Fitting an antibody Fv to a Bradyrhizobium antitoxin

This site on an addiction module antitoxin from Bradyrhizobium sp. CCGE-LA001 mixes greasy helical surface with tyrosines and arginines. A binder must cover the nonpolar parts without stranding the charges.

Target: MIKIEYEPDELMVRYLEAVIYLRPDSSFADLHAVANNAHEAAGPVVDEDITLEKVVNWATEARRRIAWRNRTR

Starting Fv: VH: QVQLVQSGAEVKKPGASVKVSCKASGYDLTGDIIHWVRQAPGQRLEWMGWIFFAFGVAKYSQKFQGRVTITRDTSASTAYMELSSLRSEDTAVYYCAGTSPDSSSFPILDYWGQGTLVTVSS VL: DIQMTQSPSTLSASVGDRVTITCRASQSINDDLAWYQQKPGKAPKLLIYDADNLESGVPSRFSGSGSGTEFTLTISSLQPDDFATYYCQQYYSTPWTFGQGTKVEIK

Predicted structure:
């Protein structure tokens, strides 16, 4: 089995996609807290501070992926 | 090809706990979510919860909150589901399931383990 | 919780028949609906996702339609391999819920 090395940003996008799917009305502040809690619980997922700017970028991509699925209908 | 291989059938007494394993073969679960779903004999499927493998963070159906614990071991590419305080109503086949590796859509269950029968009887 | 109700519960049909199974949600789930096929002793197999998208490797005789609260799985010409139980599942809101199933039997 070949182990896939995910970029830290990709893991965060995938995780936030699941979180947003469960709670679609999550604010960026809520998602910032969620991302920090995951980082603390799982150990460092990203080597640097989880800023609100990063969370906005990750959450925006996550929402784009959800919308992409829906646009084929 | 992704294959999810589950641990063998279990017979338990009421009040006991059971832990079922789900090992991925030919596939890296790191970026994915594993769901647990059960099916009592002749009944509909019932979603229990999921875990995001990389972070080990789990979410549960409220019906099972407090009795179910979903965990994983990243080095073994294995997820686990433990159900405590077993009752006869918990007799079911327990499945793990996941999404395609090349999809970002976690709620679609397109890979399933073979199922693990857990029988709860006195 | 969103209740999923299938009809009929059991359906007797012959090879070559057109088979239609319906699934009703207790509230709108947009298109967040999947169809599964399950044979005795086996795990479910995904057929249709997002109401009308055919999963890779699933025969083209299977199709799905509907949105909101009413959904249909159609098998255009029933084959021997299609005798099984079929479930719908919503993934619009947690807990994700399944229909009670429709058993398709040989007439």
């Amino acid at each position: 089995m070949i182990k896939i090395e995910y970029e830290p940003d990709e893991l965060m996008v995938r995780y936030l996609e699941a979180v947003i799917y469960l709670r679609p009305d999550s604010s960026f502040a809520d998602l910032h807290a969620v991302a920090n809690n995951a980082h603390e619980a799982a150990g460092p997922v990203v080597d640097e501070d989880i800023t609100l700017e990063k969370v906005v970028n990750w959450a925006t991509e996550a929402r784009r992926r959800i919308a992409w699925r829906n646009r084929t209908r | 090809q992704v294959q999810l291989v589950q641990s063998g059938a279990e017979v338990k007494k009421p009040g006991a706990s059971v832990k079922v394993s789900c090992k991925a073969s030919g596939y890296d679960l790191t970026g994915d979510i594993i769901h647990w779903v059960r099916q009592a004999p002749g009944q509909r499927l019932e979603w229990m919860g999921w875990i995001f493998f990389a972070f080990g963070v789990a979410k549960y159906s409220q019906k099972f909150q407090g009795r179910v614990t979903i965990t994983r071991d990243t080095s073994a590419s294995t997820a686990y589901m433990e159900l405590s305080s077993l009752r006869s109503e918990d007799t079911a086949v327990y499945y793990c399931a996941g999404t395609s590796p090349d999809s970002s859509s976690f709620p679609i269950l397109d890979y399933w383990g073979q199922g693990t029968l857990v029988t709860v009887s006195s | 919780d969103i209740q999923m109700t299938q009809s009929p519960s059991t359906l007797s049909a012959s090879v070559g028949d057109r088979v239609t199974i319906t699934c009703r949600a207790s509230q709108s789930i947009n298109d967040d609906l999947a169809w599964y096929q399950q044979k005795p002793g086996k795990a479910p197999k995904l057929l249709i996702y997002d109401a009308d998208n055919l999963e890779s490797g699933v025969p083209s005789r299977f199709s799905g339609s509907g949105s909101g609260t009413e959904f249909t799985l159609t098998i255009s010409s029933l084959q021997p391999d299609d005798f099984a139980t079929y479930y719908c599942q919503q993934y619009y809101s947690t807990p994700w819920t399944f229909g009670q199933g429709t058993k398709v039997e040989i007439k």

All structures and binding effects are computed estimates that await experimental confirmation. HC and LC mark the binder's heavy and light chains, each numbered sequentially; unprefixed residues belong to the target. Each mutant is built on and compared with the reference, the best design so far.

1. Problem: Is my colleague right that HC G26T with HC G31S binds more poorly? Solution: Yes, as predicted. The threonine only brushes M1 and I2. The serine meets Y6, but the glycine's backbone hydrogen bond to R14 disappears, as does the HC D32 salt bridge to R14. Loosening that arginine may be the cost.

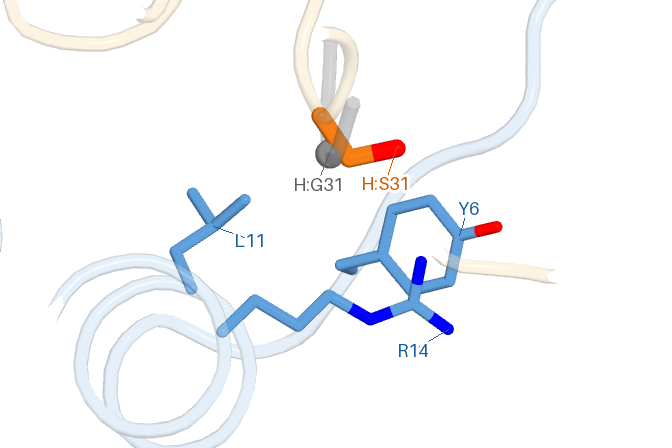
HC G31S near Y6, L11 and R14, with the old side chain gray, the new one orange and target residues blue. Each close-up shows one of several predicted models, with close polar atoms joined by dashes; a bond that most other predictions lack is treated as absent in the text.

2. Problem: Are HC P107E and LC D31G predicted to be an improvement? Solution: No, a step backward. The proline rested against Y21 and the aspartate paired with R73. The mutant cannot be placed reliably, so its contacts are unknown.

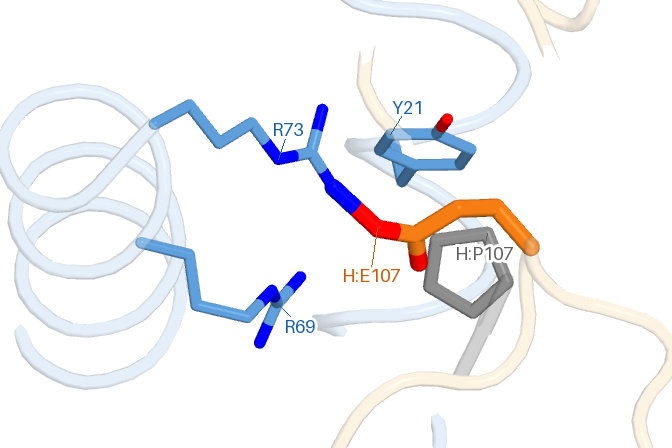
HC P107E near Y21, R69 and R73.

3. Problem: Does binding survive HC V57F and HC P107E intact? Solution: No, predicted binding weakens greatly. Valine covered Y15 and proline covered Y21. Added bulk and charge may disturb both contacts, but no dependable structure emerges to show it.

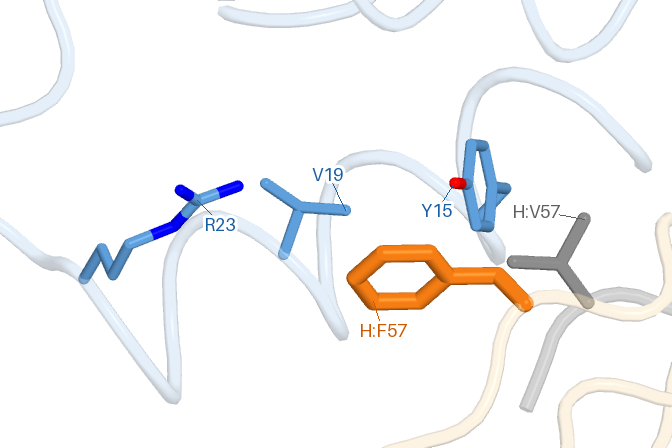
HC V57F near Y15, V19 and R23.

4. Problem: If we swap in LC D32K and LC N53S, does the binder hold on differently? Solution: Not really, in the model. The aspartate's bonds to Y21 and R73 give way to a lysine that hydrogen-bonds to the R69 backbone and touches N70, perhaps an even trade. The serine just grazes R73.

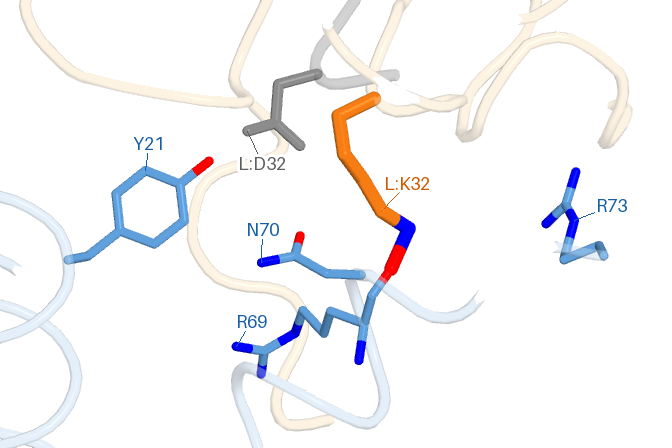
LC D32K near Y21, R69, N70 and R73.

5. Problem: Would HC V57A and HC S104D hurt the grip? Solution: No, predicted binding holds steady. Alanine still reaches Y15, suggesting that a small nonpolar group suffices. HC 104 exchanges a faint contact with E17 for one with R69.

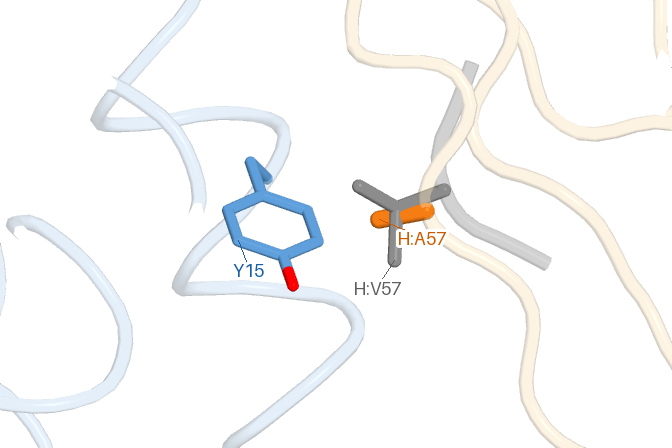
HC V57A beside Y15.

6. Problem: Do HC S104N and LC D50S weaken binding, as my colleague thinks? Solution: No, computed binding is comparable. LC 50 gives up salt bridges to R69 and R73, though its backbone now bonds to R73. The asparagine lies against R69 and bonds to it through its backbone, possibly compensating.

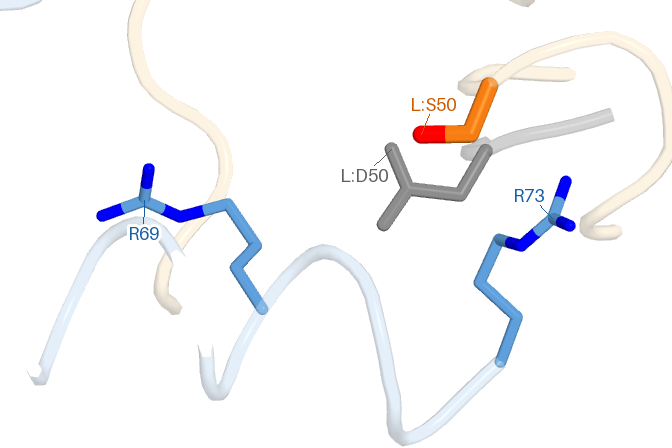
LC D50S near R69 and R73.

7. Problem: Could you tell me whether HC V57F with HC P101L is a predicted improvement? Solution: No, a setback. Phenylalanine extends from Y15 to N37, A38 and A41, and leucine presses on R14, but the HC D32 salt bridge to R14 breaks. A broader contact need not be a better fit.

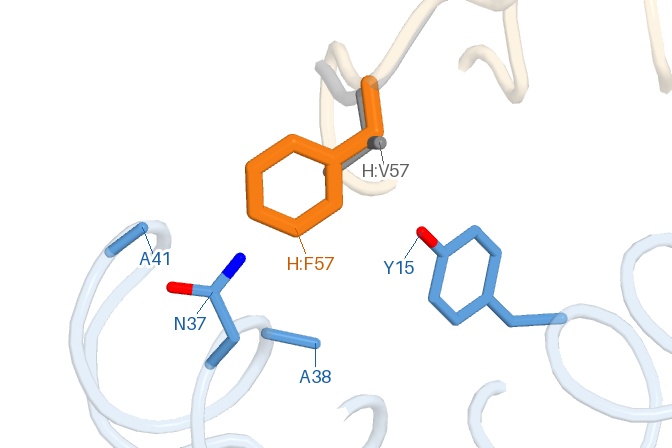
HC V57F near Y15, N37, A38 and A41.

8. Problem: Does binding come through HC G26D and HC D28S intact? Solution: Yes, it is predicted to improve, and this mutant becomes the reference. Both CDR-H1 positions withdraw: HC 26 leaves M1, and HC 28 releases I4 and only skims K3. Meanwhile R14 gains a hydrogen bond from HC S100, packing from HC P101 and a salt bridge with HC D102. The benefit may therefore be indirect, through CDR-H3.

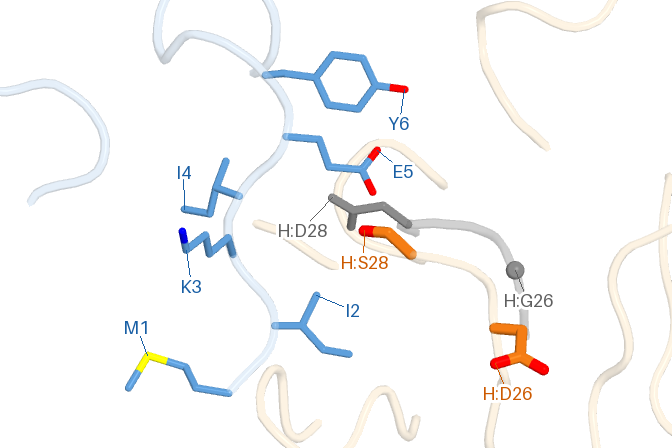
HC D28S and HC G26D near target residues M1 through Y6.

9. Problem: With HC V57D and HC S104T, does the hold change? Solution: Yes, the modelled hold loosens. Aspartate hydrogen-bonds to Y15 but abandons A38, and threonine makes only glancing contacts. The binder shifts, and HC D32, HC S100 and HC P101 lose their links to R14. Charge probably suits the nonpolar patch at HC 57 poorly.

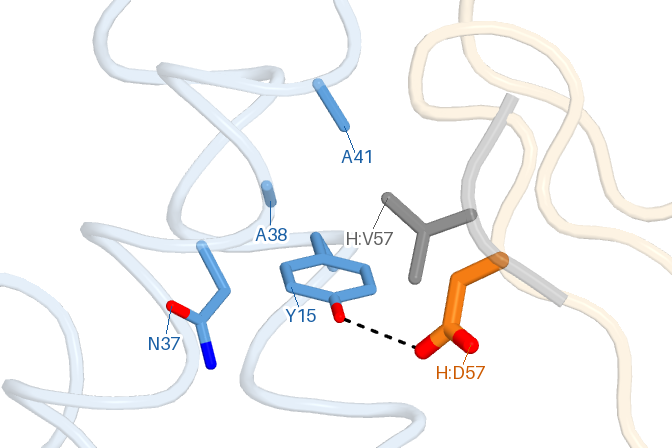
HC V57D near Y15, N37, A38 and A41.

10. Problem: Would HC F52L and LC Y91F hurt the grip? Solution: Yes, predicted binding falls sharply. The original rings lay against R14 and Y15, and against Y21, respectively. Without a trustworthy model of the complex, the loss cannot be assigned to the missing HC ring or the missing LC hydroxyl.

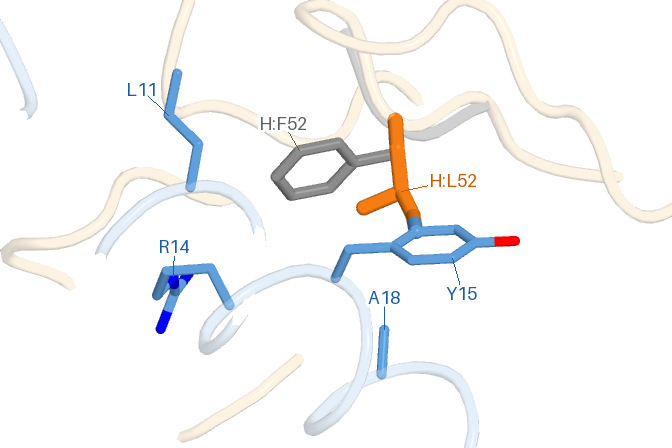
HC F52L near L11, R14, Y15 and A18.

11. Problem: My colleague expects HC S100N with LC W96L to bind more poorly; do you agree? Solution: Yes, the prediction bears that out. Asparagine keeps serine's hydrogen bond to R14, whereas leucine loses tryptophan's contact with L22. The smaller LC side chain is the likelier cause.

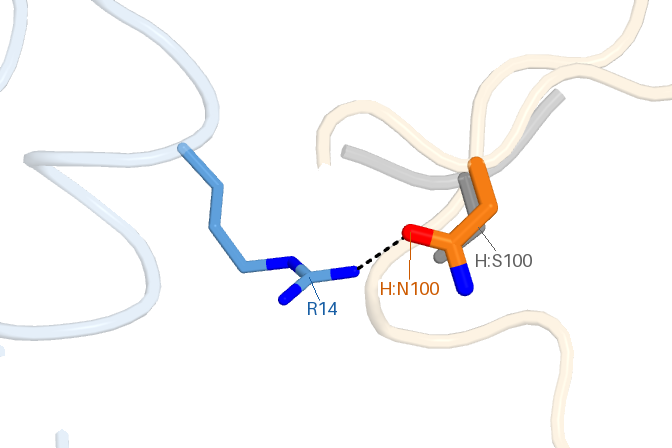
HC S100N beside R14.

12. Problem: Are HC T30F and HC P107V predicted to beat the reference? Solution: No, they fall far behind. Phenylalanine contacts L11 as threonine did, but valine scarcely reaches Y21. The binder moves, breaking the bonds from HC G31, HC D32 and HC S100 to R14. Either mutation could drive that movement.

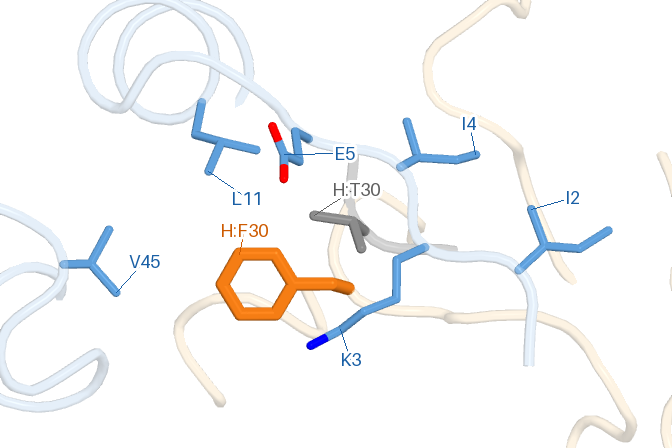
HC T30F near I2, K3, I4, E5, L11 and V45.

13. Problem: Does binding survive HC V57L and HC D102G? Solution: Yes, computed binding improves, and both mutations join the reference. Leucine keeps valine's contacts with Y15 and A38, perhaps filling the space more snugly. Glycine trades the R14 salt bridge for a backbone hydrogen bond to E17, and may also ease repulsion from that glutamate.

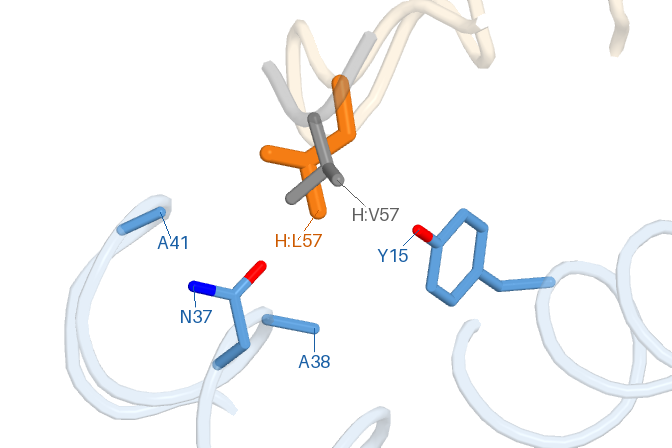
HC V57L near Y15, N37, A38 and A41.

14. Problem: If we introduce HC L57Y and LC D32P, does the binder hold on differently? Solution: Yes, the predicted hold is much weaker. Leucine fitted against Y15 and A38, and aspartate hydrogen-bonded to Y21. Tyrosine may crowd its site and proline may distort CDR-L1, but the mutant's placement is too uncertain to tell.

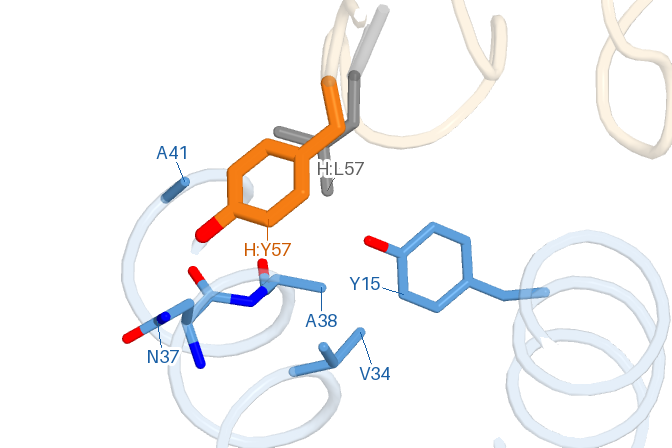
HC L57Y near Y15, V34, N37, A38 and A41.

15. Problem: Would HC P107E and LC N53I harm the grip? Solution: Yes, severely, by the calculation. LC 53 has no stable contact before or after. Glutamate still lies against Y21, yet CDR-H3 loses links to R14, E17 and R69, suggesting that proline holds this loop in shape.

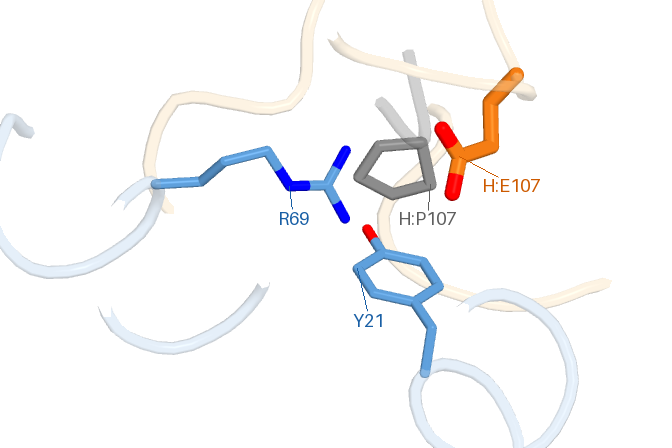
HC P107E near Y21 and R69.

16. Problem: Is it true that HC L57F with LC D50Q binds more poorly? Solution: Yes, predicted binding is far poorer. Phenylalanine adds N37 and A41 to leucine's contacts, and glutamine settles on R73 where aspartate grazed R69. These contacts do not explain the drop, though every mutant with a ring at HC 57 has lost ground.

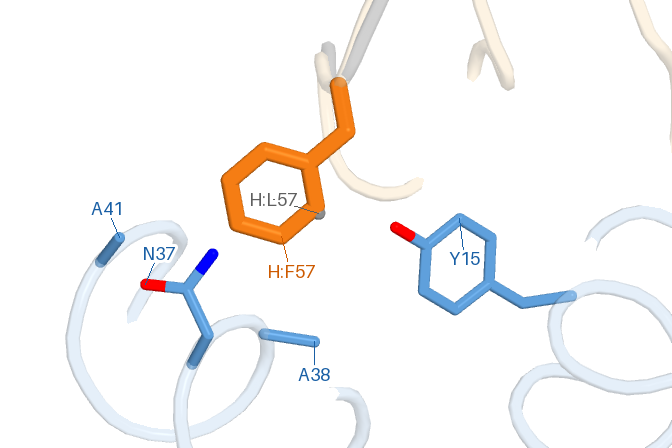
HC L57F near Y15, N37, A38 and A41.

17. Problem: Would you rate HC S103A with HC P107R a predicted improvement? Solution: No, a large step backward. The serine's backbone bonded to R69, and the proline sat on Y21. No credible binding arrangement is found. Arginine might be repelled by R69 and R73, but loss of proline better fits the other HC 107 mutants.

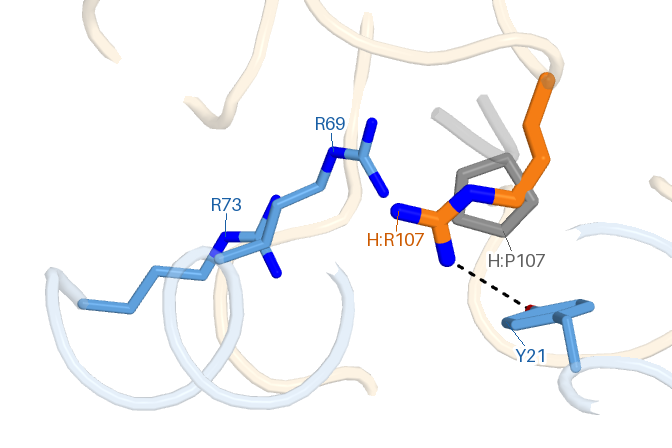
HC P107R near Y21, R69 and R73.

18. Problem: Does binding withstand HC I33W and LC S93D? Solution: Yes, predicted binding strengthens, and both mutations are kept. Isoleucine hardly reached A18, whereas tryptophan covers both Y15 and A18. The aspartate makes a faint new contact with L22. The broad indole plausibly outweighs lost CDR-H3 links to R14, E17 and R69, although it is not tested alone.

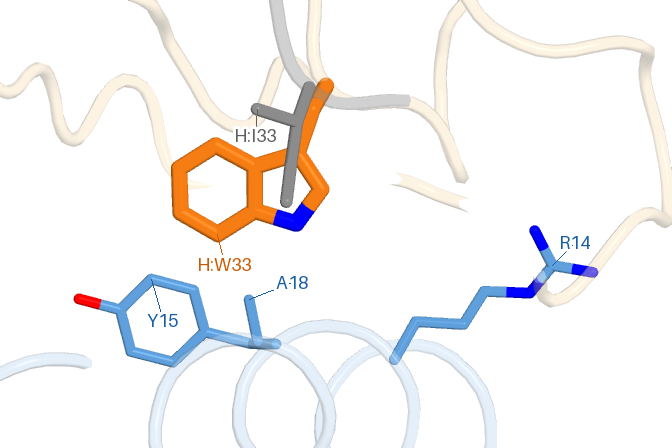
HC I33W near R14, Y15 and A18.

The best design is mutant 18, predicted to bind far better than the start, with a confidently modelled interface. It carries HC G26D, HC D28S, HC I33W, HC V57L, HC D102G and LC S93D.

Final Fv: VH: QVQLVQSGAEVKKPGASVKVSCKASDYSLTGDWIHWVRQAPGQRLEWMGWIFFAFGLAKYSQKFQGRVTITRDTSASTAYMELSSLRSEDTAVYYCAGTSPGSSSFPILDYWGQGTLVTVSS VL: DIQMTQSPSTLSASVGDRVTITCRASQSINDDLAWYQQKPGKAPKLLIYDADNLESGVPSRFSGSGSGTEFTLTISSLQPDDFATYYCQQYYDTPWTFGQGTKVEIK

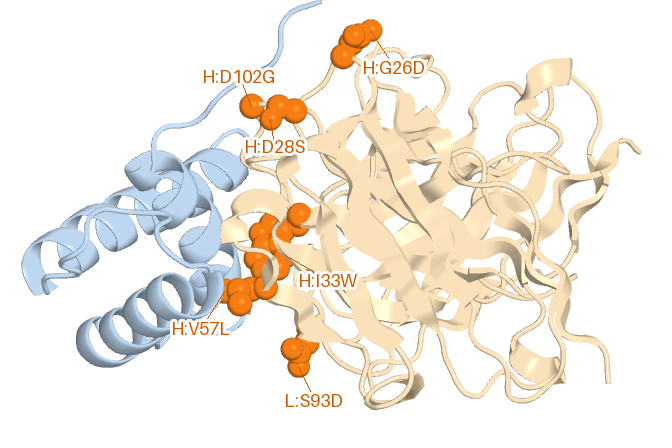
The whole final complex, with the target pale blue, the binder pale orange and side chains that differ from the start as orange spheres.

What does this target want? The predictions favor a nonpolar cover around Y15: aromatic HC W33, HC F52 and HC F55, with a medium aliphatic leucine at HC 57. They favor keeping HC F106 and HC P107 toward Y21, and HC W50 and LC W96 toward L22. In the final model, the backbones of HC G31 and HC G102 bond to R14, while LC D31 and LC D50 pair with R73 and R69, though some LC salt bridges appear expendable. Since mutations come in pairs, individual preferences remain inferences. The predictions argue against rings or negative charge at HC 57, against replacing HC P107, and against shifts that pull the binder off R14.